# Side-chain changes in a minibinder against an OmpA-like domain

The starting design is a 90-residue minibinder modelled against an OmpA-like domain-containing protein from Alphaproteobacteria.

Target sequence: MRAALAAEMAVPLDRTFSLRQVRSIREVRELSPVIELSAITFPSGSAAIQPDQSRELAILGTAIKDLIVERPGEVFLIEGYTDAVGAAGYNLALSDRRAETVALALTQYFDVPPANLVTQGYGESLLKVQTLEAEQANRRATVRNITQLLC

Starting design: HPRKLLLIVQKLKDPGEEPAEILADSLEEVIEFLKSLINPEPGIKLTEEEVEEIIERVKKFVEENENEKGPQQLKYYDEEKGVAFSLILL

Computed backbone of the complex, before any changes:
């Protein structure tokens, strides 16, 4: 986990990068890869981090804190998602809450400053598993290091 | 150096449609991108009214926060039109 996050942070981006070259979420995500193995998953309809996710959260929190100690300006985007069950507006709000809950846990339990974290919900727009049914793999929050996009 | 802007736009009534997302070097580039969503190729389409409302909110947010340190984020959801956007000032 820590090595994967460090590798993500070390990958340089093309300095000629422009607005016209980055128009889809796929292109942005390919330039700022996310490590799905660090995903936090959730029960249906819930943004609460369950006890069985404590290990995944601790791995993320420890790695993020260690990187911020070395590089205090690093910025991490926490992305929330839902499966396809339910109304899209409800799912957008739920996905925002999932991202926010993870950010809060990182701040409260791993001393990650709020200034290093940004949250974004995507609702059911970006399914990991392509199904319209309830699916735990889609009910997730992930972390992306976006620091290299800032320069 | 100028702060970068990450804009994310989603149409909630088209759940299979990918969000429109841009990383911009200026507010002007964000506005140009938003206007392009009126006649996109391909992707999320917005009405002129939707674009104008987003532009107004984005301008106000950037003006209010341009001198703050660290990331700031505006999140907005229009349930009636099924349009959501987020702007992250980085």
């Amino acid at each position: 986990m820590r090595a994967a996050l460090a590798a993500e942070m070390a990958v340089p981006l093309d300095r000629t990068f422009s607005l016209r070259q980055v128009r889809s979420i796929r292109e942005v995500r390919e330039l700022s890869p996310v490590i799905e193995l660090s995903a936090i998953t959730f029960p249906s309809g819930s943004a609460a981090i369950q006890p069985d996710q404590s290990r995944e959260l601790a791995i993320l929190g420890t790695a993020i804190k260690d990187l911020i100690v070395e590089r205090p300006g690093e910025v991490f985007l926490i992305e929330g998602y839902t499966d396809a069950v339910g109304a899209a507006g409800y799912n957008l709000a739920l996905s925002d809450r999932r991202a926010e809950t993870v950010a809060l846990a990182l701040t409260q339990y791993f001393d990650v400053p709020p200034a290093n974290l940004v949250t974004q919900g995507y609702g059911e727009s970006l399914l990991k598993v392509q199904t319209l049914e309830a699916e735990q793999a889609n009910r997730r929050a992930t972390v992306r290091n976006i620091t290299q996009l800032l320069c | 150096h100028p702060r970068k802007l990450l804009l994310i736009v989603q149409k909630l009534k088209d759940p299979g449609e990918e969000p429109a997302e841009i990383l911009a070097d200026s507010l002007e580039e964000v506005i140009e991108f938003l206007k392009s969503l009126i006649n996109p190729e391909p992707g999320i389409k917005l009405t002129e009214e939707e674009v104008e409302e987003i532009i107004e909110r984005v301008k106000k947010f950037v003006e209010e926060n341009e001198n703050e340190k660290g990331p700031q984020q505006l999140k907005y959801y229009d349930e009636e039109k099924g349009v959501a956007f987020s702007l992250i000032l980085l």

All structures here are computed, and each effect on binding is a judgement drawn from how the predicted interface scores, with nothing measured.

The binder lays its sheet against the target strand running from V118 to G121. Binder Q10, Q73, K75 and S86 hydrogen-bond to this strand, and K75 also forms salt bridges with target D96 and E100 on a helix. Around them, binder I8 and P19 rest against target Y122, binder L12 against target L92, and binder L23 and L90 against the target's C-terminal leucines. Each trial is compared with the baseline, the best design up to that point.

## Trial 1: E21I, E29A, E32Y and L37M

Together, E21I, E29A, E32Y and L37M are predicted to be advantageous and become the baseline. On the binder's second strand, I21 gives up the glutamate's hydrogen bond to target Y122 but stays against target I25, a natural partner for a hydrophobic side chain. On the binder's first helix, Y32 gains a hydrogen bond to the backbone of target D14, while A29 and M37 make no lasting contact. The pose also shifts, and no single change can take the credit.

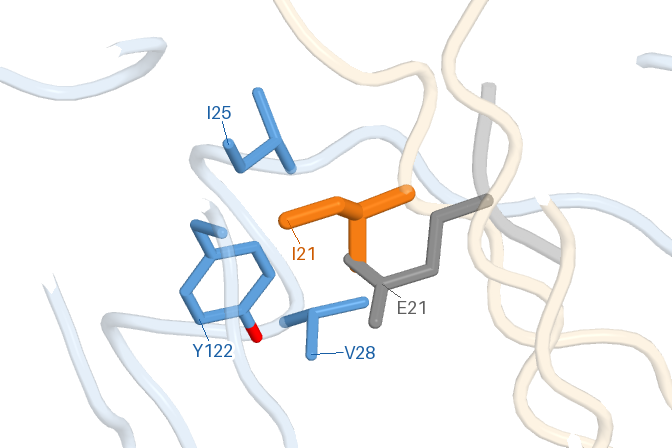
E21I beside target I25, V28 and Y122, with the old side chain gray, the new one orange and target residues blue. Dashes in these pictures mark polar contacts in a single prediction; a bond that most other predictions lack is treated as absent in the text.

## Trial 2: E17M, I22Y and P71L

The combination E17M, I22Y and P71L is far inferior by the score and is dropped. Binder position 17 only grazes target S125 either way. The bulkier Y22 leaves target V22 for I25, R26 and E27, and loop residue L71 adds target V75 to its contact with V118. The binder moves, and its K75 loses a hydrogen bond to the target T119 backbone, so the new packing may come at the expense of the central strand.

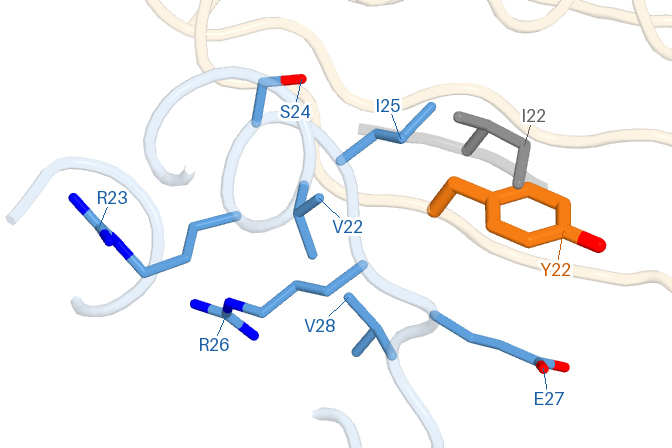
I22Y beside the target stretch from V22 to V28.

## Trial 3: A29E

A29E is predicted to be tolerated, with essentially no difference, and the baseline keeps alanine. The glutamate reaches from the binder's helix to target F17, which alanine does not touch. Elsewhere, binder Q10 replaces L12 against target L92, among other small exchanges that appear to cancel out.

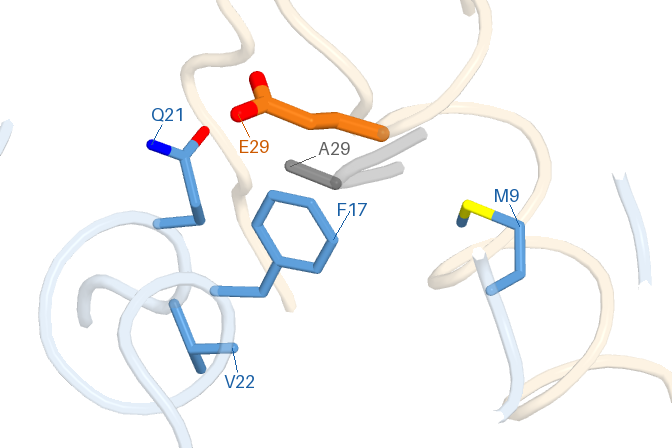
A29E with target M9, F17, Q21 and V22.

## Trial 4: L12I, P19E, I21V and K75L

L12I, P19E, I21V and K75L are predicted to be severely damaging as a set, and the baseline stands. No reliable pose emerges, so only the old contacts offer clues. Leucine cannot reproduce binder K75's salt bridges to target D96 and E100, and E19 puts a charge where proline lies against target Y122, S125 and L126. Either could outweigh the conservative changes at binder positions 12 and 21.

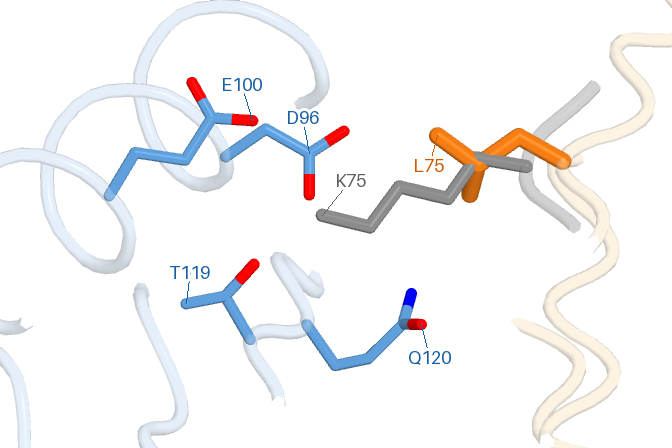
K75L laid onto the earlier pose, with target D96, E100, T119 and Q120.

## Trial 5: K4Y, L12Q, Y32L and Q73R

With K4Y, L12Q, Y32L and Q73R, the design is greatly inferior by the score, has no dependable placement and is discarded. Binder K4 only brushes the target's C-terminus, but the other residues have clearer roles. L12 covers target A88 and L92, Y32 bonds to target D14, and Q73 bonds to target T119 and Q120. Their replacements alter polarity or reach, and the blame cannot be divided.

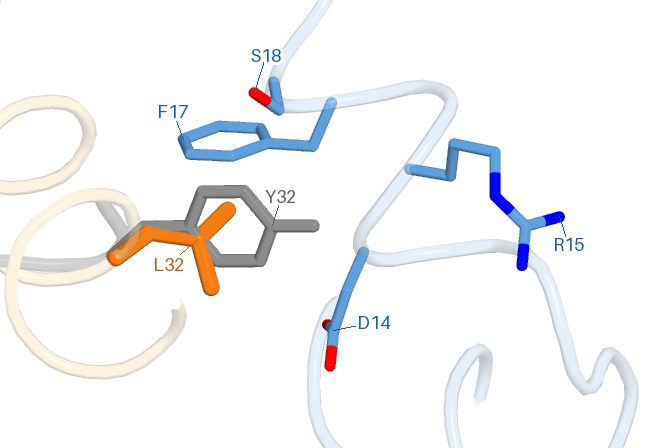
Y32L laid onto the earlier pose, near target D14, R15, F17 and S18.

## Trial 6: S86G

S86G alone is predicted to be highly damaging and is not kept. The serine, on the binder's fourth strand, hydrogen-bonds to target Q120, and with glycine the complex cannot be modelled confidently. Losing the hydroxyl is a likely cause, although glycine's flexibility may also weaken the strand.

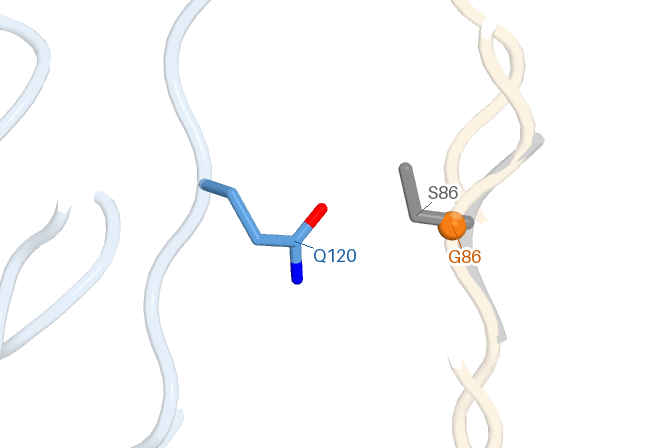
S86G laid onto the earlier pose, facing target Q120.

## Trial 7: L6E, P19I, I21W and K75Y

The score places L6E, P19I, I21W and K75Y far below the baseline, which remains in place. The pose becomes uncertain. Tyrosine lacks the positive charge that binder K75 offers target D96 and E100, tryptophan may crowd target I25, and I19 alters the loop beside target Y122. Binder L6 has no persistent target contact to lose.

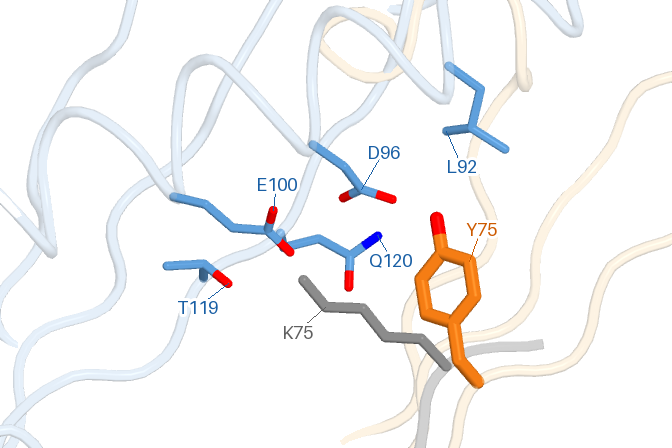
K75Y laid onto the earlier pose, among target L92, D96, E100, T119 and Q120.

## Trial 8: I21E, A29E and Y32E

Restoring glutamates through I21E, A29E and Y32E is plainly inferior by the score and is not adopted. In a shifted pose, binder E21 regains its hydrogen bond to target Y122 and adds a salt bridge to target R29, while E32 loses the bond to target D14. Since A29E alone is neutral, position 21 or 32 is the likelier cause. New polar contacts need not repay the cost of taking a charge out of water.

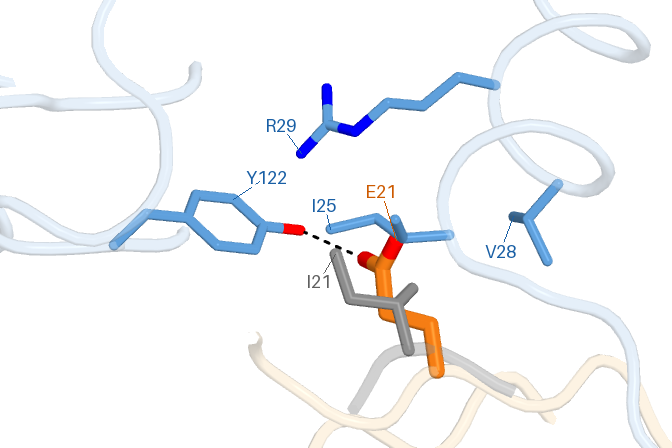
I21E with target I25, V28, R29 and Y122.

## Trial 9: L6F

A large loss is predicted for L6F, which yields no trustworthy pose and is set aside. The leucine, on the binder's first strand, has no stable target contact in the baseline, so contacts do not explain the result. This position may suit neither a larger ring nor a charge.

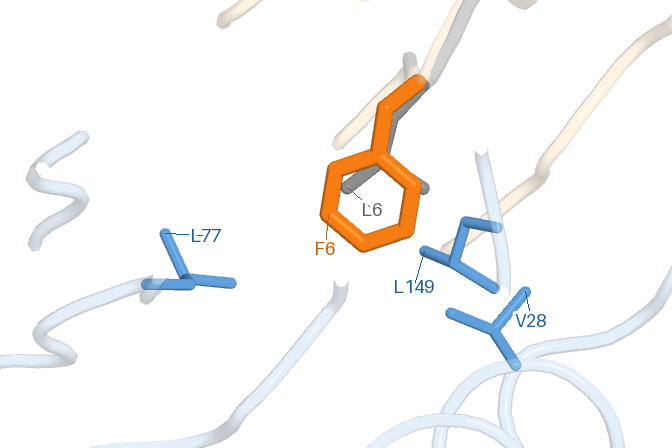
L6F laid onto the earlier pose, near target V28, L77 and L149.

## Trial 10: L23K, P71L, Q73M and L90R

L23K, P71L, Q73M and L90R prove heavily damaging in the prediction, leaving the baseline as it is. The binder has no clear placement. Its L23 and L90 lie against target L149 and L150, hydrophobic partners poorly suited to charges. Methionine also lacks the amide with which binder Q73 bonds to the target strand, and L71 replaces the proline beside target V118.

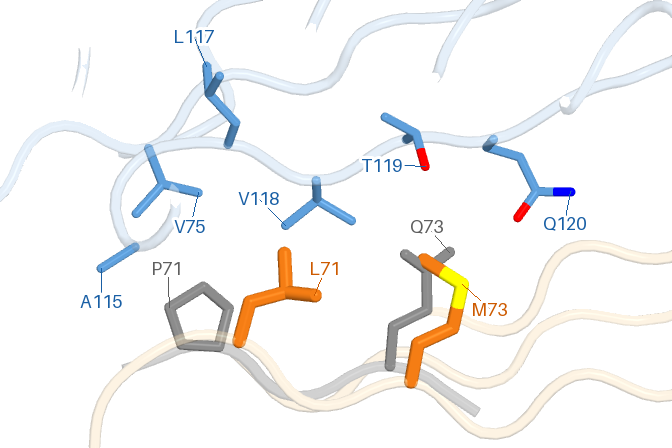
Q73M and P71L laid onto the earlier pose, with target V75, A115 and L117 to Q120.

## Trial 11: E18I, Y32Q and Q73L

The variant carrying E18I, Y32Q and Q73L is markedly inferior by the score and goes no further. Its pose is unresolved. Binder E18 only skims target S125 and L126, whereas Y32 and Q73 both make hydrogen bonds. Leucine cannot supply those from position 73 to target T119 and Q120, a plausible but unisolated cause.

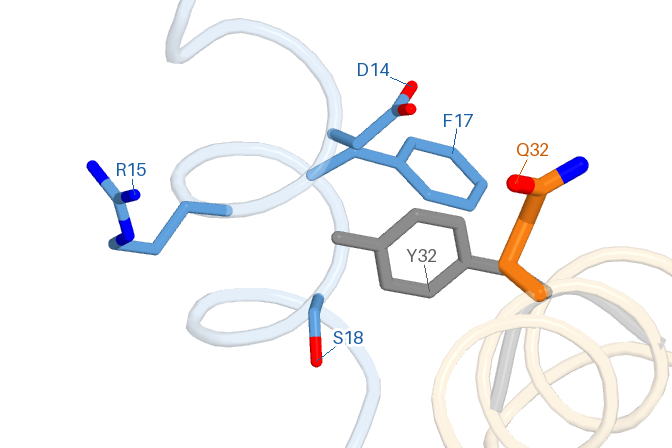
Y32Q laid onto the earlier pose, beside target D14, R15, F17 and S18.

## Trial 12: L12W, P19Y and K75N

Predicted binding suffers badly under L12W, P19Y and K75N, and none is retained. No convincing complex is modelled. Large rings replace compact binder loop residues against target L92 and Y122, and may not fit. Asparagine is polar, but probably too short, as well as uncharged, to stand in for lysine at target D96 and E100.

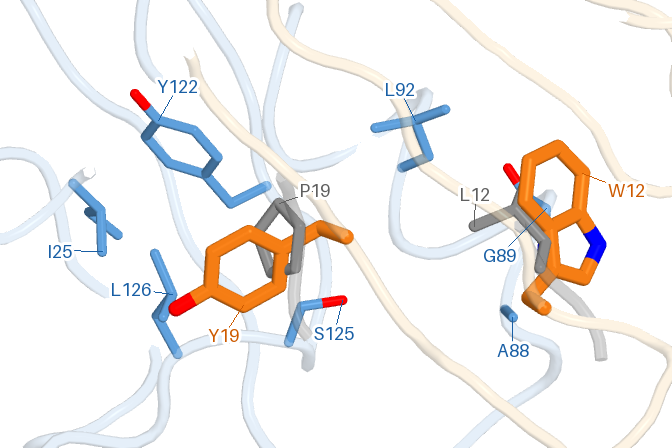
P19Y and L12W laid onto the earlier pose, with target A88, L92, Y122, S125 and L126.

## Trial 13: K4R

K4R is superior by the score and enters the baseline. Where the lysine in this binder loop only grazes the target's C-terminus, arginine hydrogen-bonds to the backbone of target L149 and lies against C151. Binder P71 also gains contact with target V75. As the charge is unchanged, the benefit probably comes from the reach and extra hydrogen-bond donors of the guanidinium group.

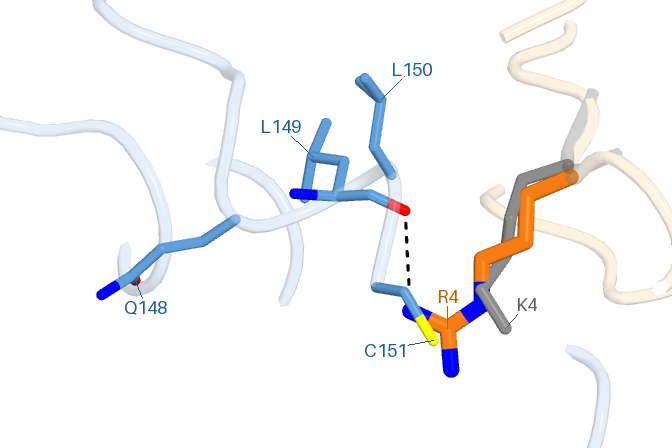
K4R beside target Q148, L149, L150 and C151.

## Trial 14: E18P, Y32E and F33Y

E18P, Y32E and F33Y are jointly predicted to be advantageous and are carried forward. Binder position 18 lets go of target L126, and position 32 moves from target F17 to S18. Y33 settles against target M1 and V22, where phenylalanine only brushes V22. As the pose shifts, binder D25 gains a backbone hydrogen bond with target Q21 and a salt bridge with target R23. This closer fit may explain the gain, though no change is isolated. Tyrosine at binder position 32 is evidently dispensable here.

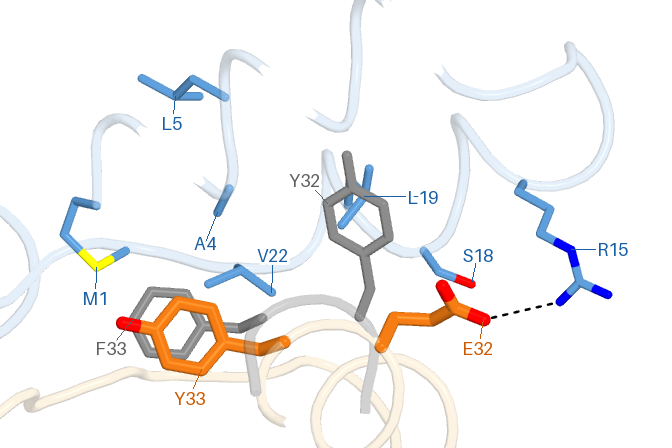
Y32E and F33Y with target M1, S18, L19 and V22.

## Trial 15: R4Y, P15L, Y33F and Q73A

R4Y, P15L, Y33F and Q73A leave the design far inferior by the score, and the baseline holds. The model finds no firm pose. The changes remove the arginine that bonds to the backbone of target L149 and C151, and the glutamine that bonds to target T119 and Q120. They also strip the hydroxyl from binder Y33 and replace P15, which only skims target E124. Lost hydrogen bonds are a reasonable suspect.

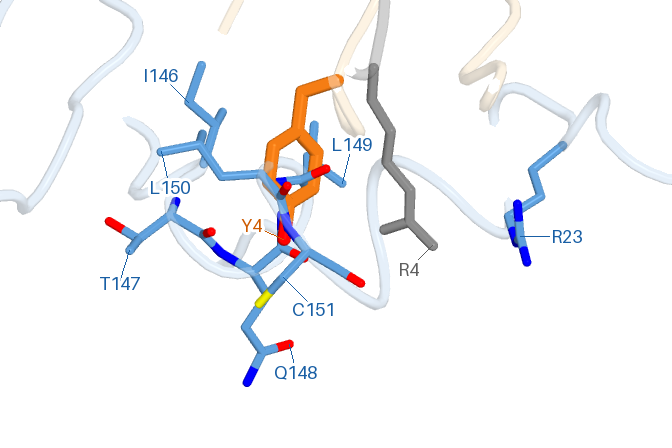
R4Y laid onto the earlier pose, with target R23 and I146 to C151.

## The final design

The best design comes from trial 14. It differs from the start by K4R, E18P, E21I, E29A, F33Y and L37M, has a confidently modelled interface and is far superior by the score.

Final sequence: HPRRLLLIVQKLKDPGEPPAIILADSLEAVIEYLKSMINPEPGIKLTEEEVEEIIERVKKFVEENENEKGPQQLKYYDEEKGVAFSLILL

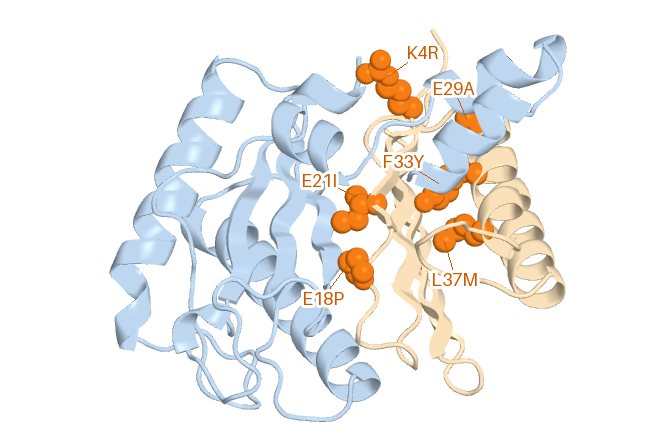
The final complex, with the target pale blue, the binder pale orange and side chains that differ from the start as orange spheres.

## What the target asks of a binder

The predictions favor a polar centre, with binder Q10, Q73 and S86 hydrogen-bonding to target T119 through G121, and K75 pairing with target D96 and E100. Only S86 is tested alone, but every variant replacing Q73 or K75 also fares much worse.

Around this centre they favor moderately sized hydrophobic side chains. Binder I8 and I21 meet target Y122, with I21 also on I25. Binder L12 covers target A88 and L92, P19 meets S125 and L126, and P71 and I88 meet V118. Binder L6, L23 and L90 gather around target L149.

At the edges, arginine is preferred to lysine at binder position 4, facing the target's C-terminal backbone. The best model also sets binder D25 beside target R23 and binder Y33 against target M1 and V22, while position 29 accepts alanine or glutamate.

The predictions argue against glycine at binder position 86 and phenylalanine at position 6. More tentatively, because those changes come in groups, they discourage replacing the central glutamine 73 or lysine 75, or placing charges and large rings at the hydrophobic contacts.